Designing a nanobody against a hydrogenase maturation protease

The target is a hydrogenase maturation protease from a Gemmatimonadota bacterium, possibly one domain of it. The site combines a hydrophobic helical patch with charged side chains and neighboring loops.

Target sequence: MPPTDRDVLVLGVGNADHGDEGIGCGVVRRLAVQEIPGVVTRCQGRDETNLVELWEGYEVVYLIDAMRAGSAPGTILRFDGHTALIPEGFGMESAHTFHLRRAIELSRALGSLPDQLTLFGVEVAQRAAGGGLSHPVESAADRLAQRIAAEIKRHQAQATPAED

Starting nanobody: EVQLVESGGGVVQPGGSLRLSCAASGSISSRAFMAWYRQAPGKQRELVALIHGGTRTASADSVKGRFTISRVNAKDTVYLQMNSLRPEDTALYYCYMYQFVSGRALEYWGQGTLVTVSS

Predicted structure:
């Protein structure tokens, strides 16, 4: 639970068995199977996400959550946490969108915002409780896991030769 | 439900000091964010100082070295010590609290306490 490595965190928000709202956890579990060195993966329920504390101390953070912003289901949207205007539908409900925006502001004020904070929103097809991901969202989970893994490996290859 | 009550504002000469207090009525998590904001006439509200968990603090560049935020040992009271006051510090000062609990974004503002730095 507590971070043991301060390089990379991949944080998936949402409950795994809540349909498309589980996309964050779906991506994280796909990445966890790859066992990428130096990467901490966390699957966190949307209602219990203390973002400022969760990402504190990490240099690079990827946050994945469901979104409802009018795009086709399975659409992946990428936002730079330092500069982007996060849309109202990120995190599905207004309270979660507000919390993310506020957490970024507060982390920045405290000097603890990760050097890289990348936000991925995946457009959902439905909000049904129970069951797995819809077909387009499951396909998006596969693609996003591969994309994040590639981004992390590029970051690690550039970071320092001292790893050898 | 939480209410925030500020005190300690007043009129002071340039170079003087004031200490603002903000007391919360109600239970506040020790991990809540508490802050002071200020708003001068015709300007937008701006963050002055922030404290998290009783120990981590930050201040706006315009007040660094002059203002210090503190919270007393998990008490529901936060202070702003304001030293070397300048006319541009004249503003209505608001206490602020934020916490995210059980899926709810809980944000509270005080009514404000006026600080006037006389020219």
């Amino acid at each position: 639970m507590p971070p043991t490595d301060r390089d990379v965190l991949v944080l998936g928000v949402g409950n795994a068995d809540h349909g498309d709202e589980g996309i964050g956890c779906g991506v994280v579990r796909r990445l966890a199977v790859q066992e990428i060195p130096g990467v901490v993966t966390r699957c966190q329920g949307r209602d219990e996400t203390n973002l400022v504390e969760l990402w504190e101390g990490y240099e690079v953070v990827y946050l994945i959550d469901a979104m409802r912003a009018g795009s086709a289901p399975g659409t992946i949207l990428r936002f730079d946490g330092h500069t982007a205007l996060i849309p109202e539908g990120f995190g599905m409900e207004s309270a979660h969108t507000f919390h993310l925006r506020r957490a970024i502001e507060l982390s920045r004020a405290l000097g603890s915002l990760p050097d890289q904070l990348t936000l991925f929103g995946v457009e959902v097809a439905q909000r049904a409780a129970g069951g797995g991901l819809s077909h387009p969202v499951e396909s998006a989970a596969d693609r996003l896991a591969q994309r994040i893994a590639a981004e992390i490996k590029r970051h690690q290859a550039q970071a320092t030769p001292a790893e050898d | 439900e939480v209410q925030l009550v500020e005190s300690g504002g007043g009129v002071v000469q340039p170079g003087g000091s004031l200490r603002l207090s903000c007391a919360a009525s109600g239970s506040i998590s020790s991990r809540a964010f508490m802050a002071w904001y200020r708003q001068a006439p015709g300007k937008q509200r701006e963050l002055v100082a922030l404290i998290h968990g009783g120990t981590r603090t930050a201040s706006a560049d315009s007040v660094k070295g002059r203002f210090t935020i503190s919270r007393v040992n998990a008490k529901d009271t936060v202070y702003l010590q304001m030293n070397s006051l300048r006319p541009e510090d004249t503003a209505l000062y608001y206490c602020y609290m934020y916490q995210f609990v059980s899926g709810r974004a809980l944000e509270y503002w005080g009514q404000g306490t006026l600080v006037t730095v006389s020219s």

Numbering is sequential along each chain, with no antibody scheme. All structures and outcomes here are computed, not measured in the lab. Each step mutates the nanobody's parent sequence, the best design so far.

What does Leu50Ile + Tyr98Phe + Ser102Thr do? It gives a poorer predicted binder than the start. In CDR3, the new Phe98 still meets target Arg102 and Leu106 but lacks tyrosine's hydroxyl and its hydrogen bond to target His99, a possible cost. Ile50 in CDR2 adds contact with target Ala109, while Thr102 loses a marginal touch on target Asp47.

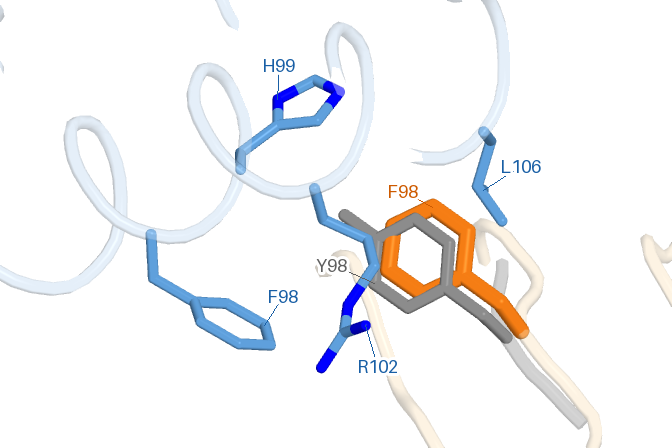
Tyr98Phe, with the old side chain gray, the new one orange, and target Phe98, His99, Arg102 and Leu106 blue. Here and below, any dashes link polar atoms that lie close in one sampled model; the text counts only contacts that most of the models share.

How does Arg31Trp + Leu50Val + Tyr98Phe fare? It scores far below the parent sequence. Trp31 in CDR1 lies against target Glu53 but cannot replace arginine's salt bridge. The shorter Val50 keeps target Leu110 and loses target Leu106, and the hydrogen bond to target His99 disappears again.

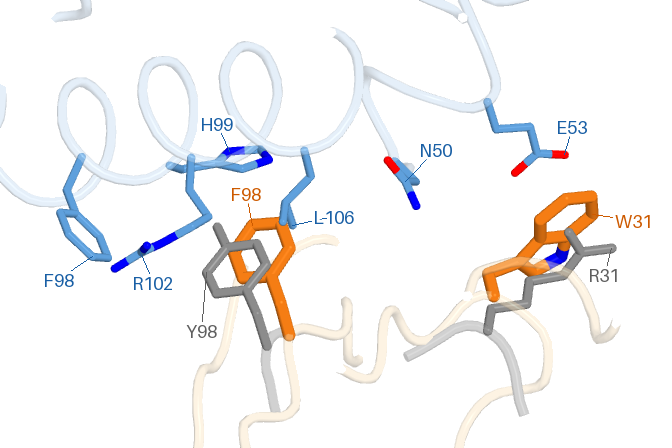
Tyr98Phe and Arg31Trp near target Glu53, His99, Arg102 and Leu106.

What happens with Arg56Tyr + Glu107Leu? The pair is computed to be strongly unfavorable, leaving no reliable bound structure. Arg56 in CDR2 normally pairs with target Glu56, and Glu107 in CDR3 with target Arg102. Neutral replacements can form neither salt bridge, which may explain the drop.

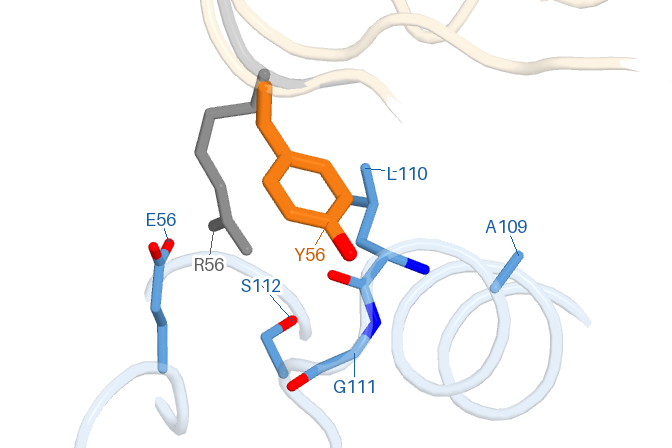
Arg56Tyr overlaid on the parent's pose, near target Glu56 and Leu110.

And Leu50Thr + Phe100Ile? This is a much poorer predicted binder, with uncertain placement. In the parent sequence, Leu50 rests on target Leu106 and Leu110, and Phe100 in CDR3 on target Asp47 and His99. Small, polar threonine probably suits those leucines less well, although losing the aromatic ring may also matter.

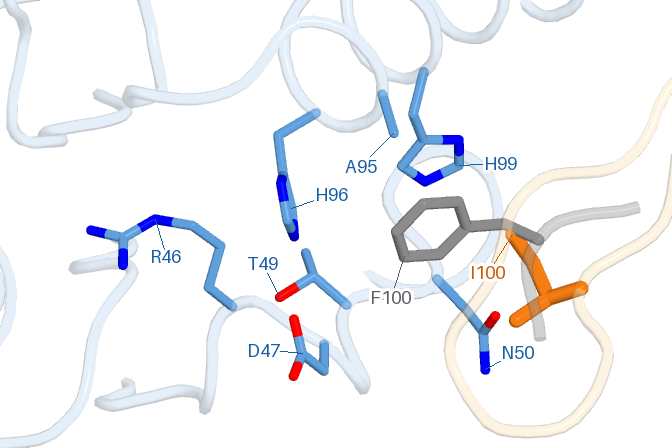
Phe100Ile overlaid on the parent's pose, near target Asp47, Asn50 and His99.

Where does Phe33His + Arg56Glu land? It scores far below the parent sequence, and its contacts cannot be trusted. Phe33 in CDR1 ordinarily covers target Val52, Leu106 and Leu110, an oily surface likely to disfavor polar histidine. The second mutation reverses the charge facing target Glu56, plausibly turning attraction into repulsion.

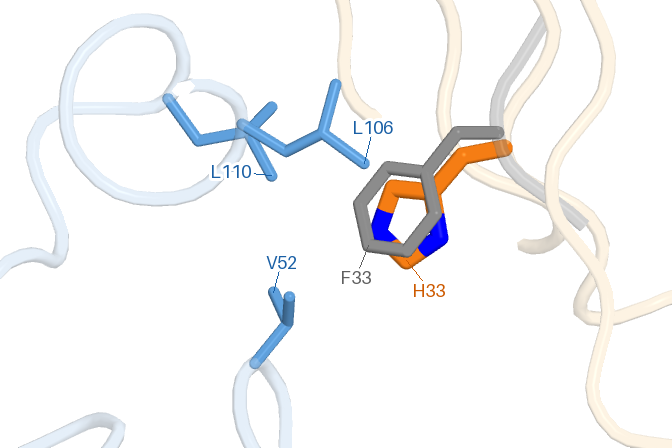
Phe33His beside target Val52, Leu106 and Leu110.

What about Phe33His + Tyr98Phe + Gly103Ser? It is computed to be very unfavorable, with no dependable pose. It puts a polar ring at the hydrophobic patch and removes the hydroxyl that bonds to target His99. It also replaces a flexible CDR3 glycine whose backbone bonds to that of target Asp47.

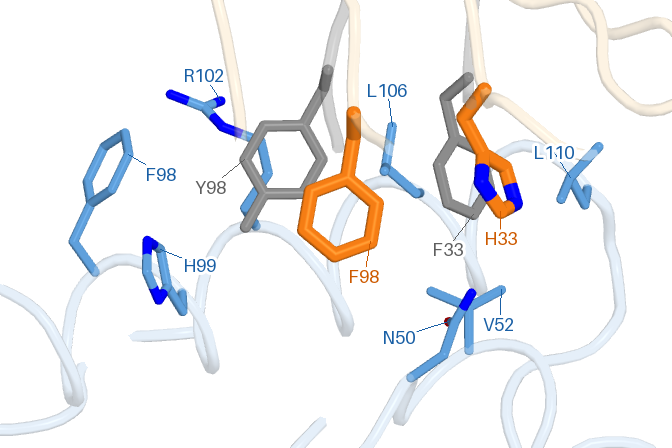
Phe33His and Tyr98Phe near target Val52, His99, Leu106 and Leu110.

How does Thr57Ser + Tyr98Thr + Glu107Leu compare? It is a far poorer predicted binder and cannot be placed reliably. Thr57 in CDR2 only grazes target Leu110, so the other mutations seem likelier causes. They remove a ring spanning target Phe98, His99, Arg102 and Leu106, along with the salt bridge to that arginine.

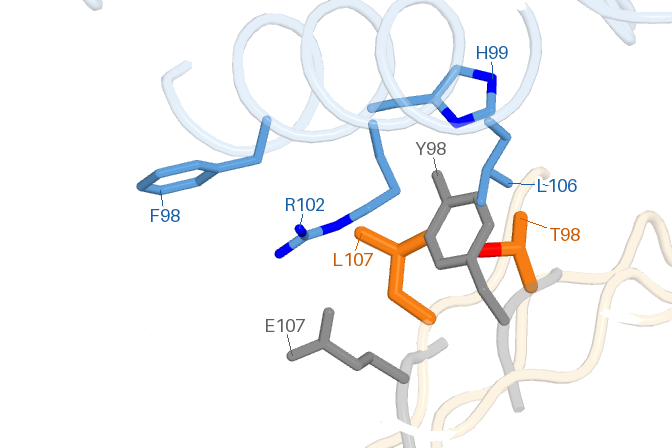
Tyr98Thr and Glu107Leu beside target Phe98, His99, Arg102 and Leu106.

What comes of Arg56Met + Phe100Asp + Ala105Val? It scores far below the parent sequence, and its placement is unclear. Methionine cannot form the salt bridge to target Glu56, and Asp100 may be repelled by target Asp47. Valine adds bulk in CDR3 where alanine meets target Phe98.

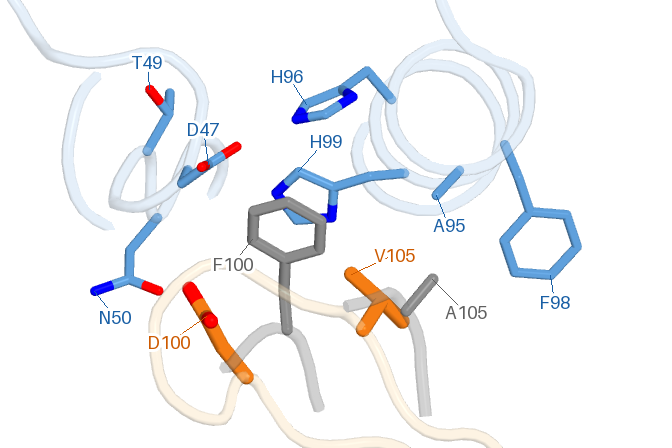
Phe100Asp and Ala105Val overlaid on the parent's pose, near target Asp47, Phe98 and His99.

What does His52Arg + Arg56Asn + Gly103Asn do? It gives a better predicted binder and becomes the parent sequence. In CDR2, His52 lay against target Glu53 and Leu110. Arg52 keeps the leucine contact and takes over the salt bridge to target Glu56, while Asn56 settles on target Leu110. That handover may be why Arg56 can be spared here. Asn103 trades glycine's backbone bond to target Asp47 for backbone bonds to target Thr49 and Asn50, plus a hydrogen bond to target Glu48.

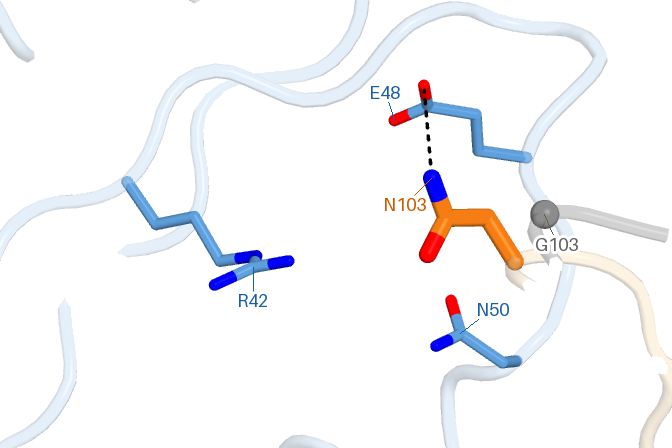
Gly103Asn near target Glu48 and Asn50, with the old binder overlaid on the new pose.

How does Phe33Ile + Tyr98Trp fare? It scores above the parent sequence, and both mutations carry forward. Trp98 keeps tyrosine's contacts with target Val52, Arg102 and Leu106, adds target His99 and Ala103, and hydrogen-bonds to target Asn50. Ile33 stays on the two target leucines but leaves target Val52. The larger ring's coverage may outweigh the losses, which include hydrogen bonds from binder Tyr37 and Tyr96 to target Arg102, but neither mutation is tested alone.

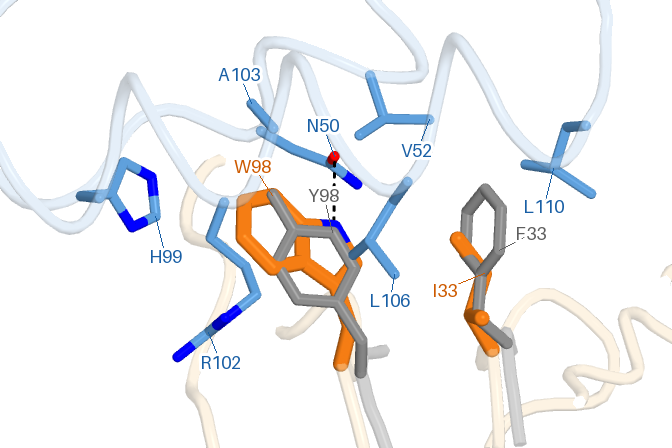
Tyr98Trp and Phe33Ile among target Asn50, Val52, His99, Arg102 and Leu106.

What about Phe100Leu + Arg104Gln? The pair is computed to be strongly unfavorable, with no trustworthy pose. In the parent sequence, these CDR3 residues lie against target Asn50 and Asp47, respectively. Losing a flat ring and a positive charge may loosen the fit to this acidic loop.

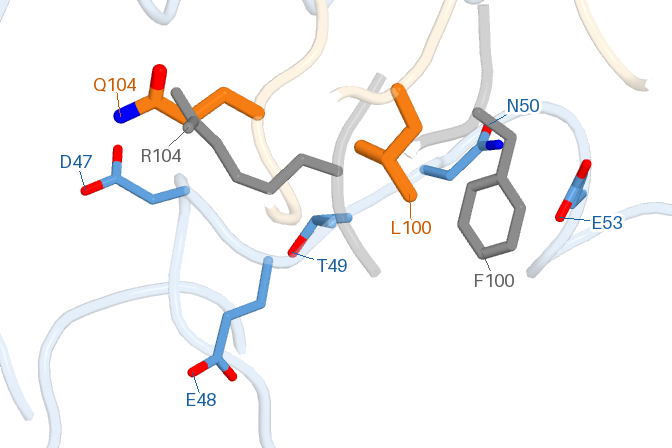
Arg104Gln and Phe100Leu beside target Asp47, Glu48 and Asn50.

And Leu50Phe + Ala58Lys + Asn103Ser? This is a much poorer predicted binder whose placement is uncertain. Leu50 fits against target Leu106, Ala109 and Leu110, and its CDR2 neighbor Ala58 meets the same alanine, so larger residues could crowd the helix. Asn103 only brushes the target loop in this parent, offering little explanation.

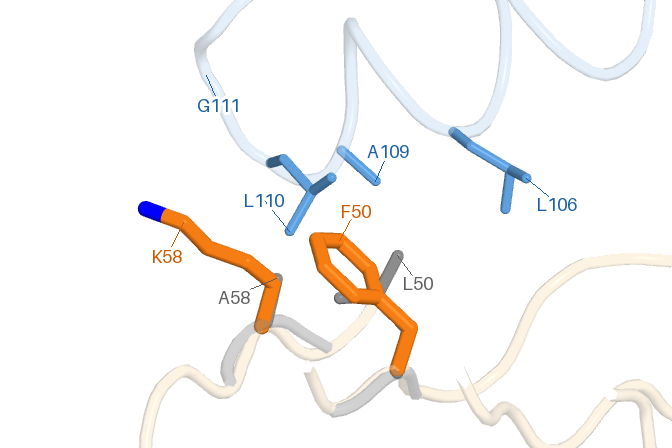
Leu50Phe and Ala58Lys overlaid on the parent's pose, near target Leu106, Ala109 and Leu110.

Where does Arg31Lys + Ala58Leu + Tyr96Gly land? It scores far below the parent sequence, without a reliable structure. Glycine removes a CDR3 ring that rests on target Arg102 and Leu106, and Leu58 may crowd target Ala109. Lysine keeps the charge facing target Glu53, though with a different reach.

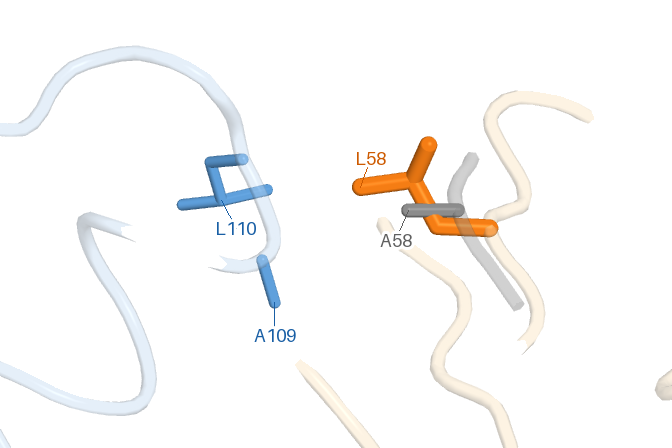
Ala58Leu beside target Ala109 and Leu110.

What happens with Asn56Arg + Phe100Met + Arg104Leu? It is computed to be favorable and becomes the parent sequence. Where asparagine only skimmed target Leu110, Arg56 lies against it, bonds to its backbone and forms a salt bridge with target Glu56. Met100 keeps target Asn50 and adds target Glu53, while Leu104 keeps target Asp47 and adds target Glu48. The credit cannot be divided, but neither a ring at binder position 100 nor a charge at 104 appears essential, so the earlier result there may instead reflect shape.

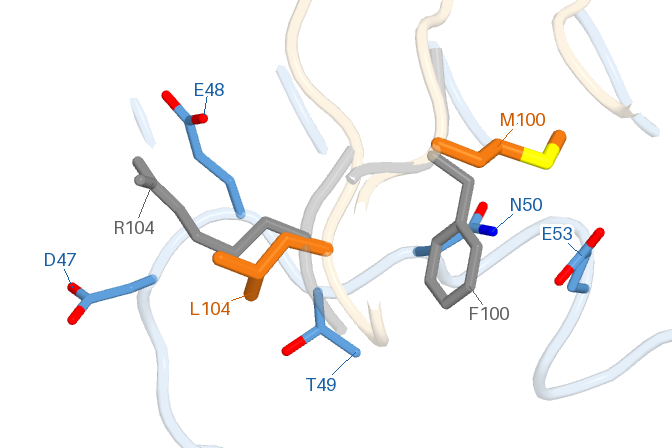
Arg104Leu and Phe100Met beside target Asp47, Glu48, Asn50 and Glu53.

How does Ile33Val + Arg52Gln + Asn103Tyr compare? It is a far poorer predicted binder, with no dependable placement. Arg52 now pairs with both target Glu53 and Glu56, salt bridges that neutral glutamine cannot make. Valine shortens a side chain touching target Leu106, and tyrosine may disturb the backbone bond to target Asn50.

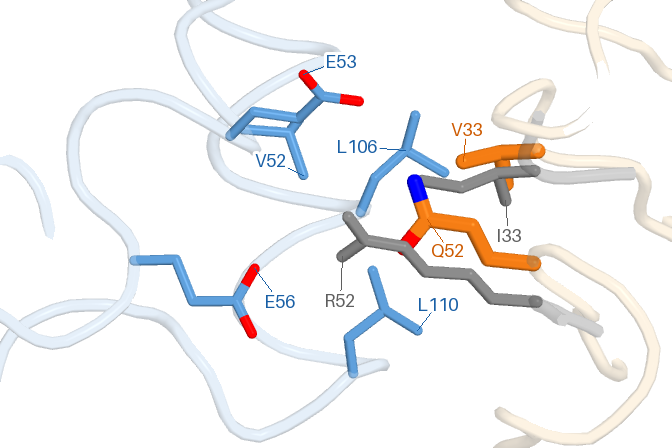
Arg52Gln and Ile33Val near target Glu53, Glu56, Leu106 and Leu110.

What comes of Arg52Glu + Ala105Gly + Leu106Val? It scores far below the parent sequence, and its contacts are uncertain. Glu52 would face two target glutamates, probably repelling them. Glycine may loosen a segment where Ala105 touches target Asn50 and bonds through its backbone to target Glu48 and His99. The binder's own Leu106 has no stable target contact to lose.

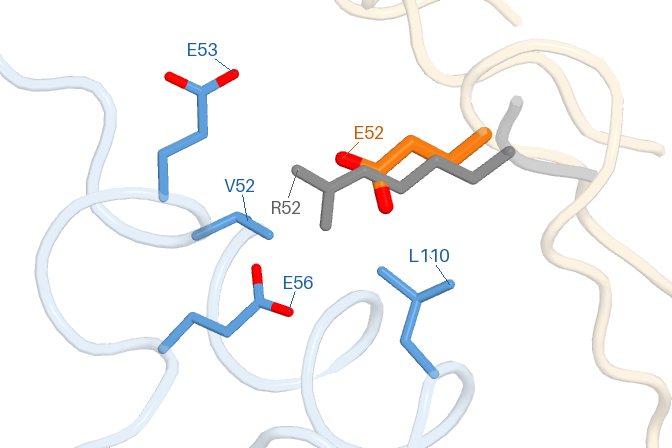
Arg52Glu beside target Glu53, Glu56 and Leu110.

What does Leu50His + Arg56Val + Ala105Leu do? It is computed to be very unfavorable, with no reliable pose. Histidine brings polarity to target Leu106, Ala109 and Leu110, while valine cannot maintain arginine's salt bridge to target Glu56. Leucine may be too large for alanine's place beside target Asn50.

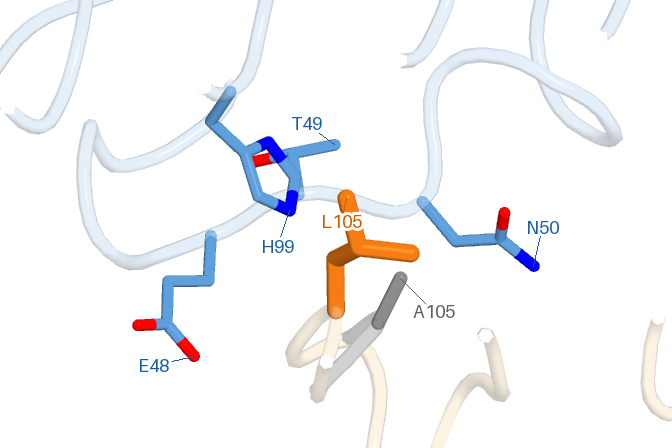
Ala105Leu overlaid on the parent's pose, near target Glu48, Asn50 and His99.

The best design overall carries Phe33Ile + His52Arg + Tyr98Trp + Phe100Met + Gly103Asn + Arg104Leu, with Arg56 restored. It is a far better predicted binder than the start, and its interface is modelled with confidence.

Final nanobody: EVQLVESGGGVVQPGGSLRLSCAASGSISSRAIMAWYRQAPGKQRELVALIRGGTRTASADSVKGRFTISRVNAKDTVYLQMNSLRPEDTALYYCYMWQMVSNLALEYWGQGTLVTVSS

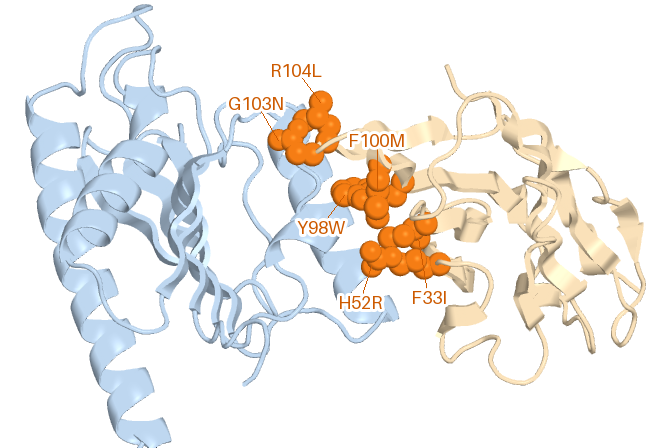
The final complex, with the target pale blue, the binder pale orange and side chains that differ from the start as orange spheres.

The predictions favor a hydrophobic center, with binder Ile33, Leu50, Tyr96 and Trp98 gathered on target Leu106 and its neighbors. Around it they favor complementary charges: binder Arg31, Arg52 and Arg56 facing target Glu53 and Glu56, and binder Glu107 facing target Arg102, supported by framework Tyr37 and Trp109. Along the target loop from Asp47 to Asn50, they favor packing by binder Met100 and Leu104 and backbone bonds from Asn103 and a small Ala105.

Because the mutations come in groups, each single-position lesson is an inference. Still, the predictions argue against acids facing the target's acidic residues, polar groups on its leucines, added bulk at binder positions 50, 58 and 105, and giving up a salt bridge that no other residue takes over.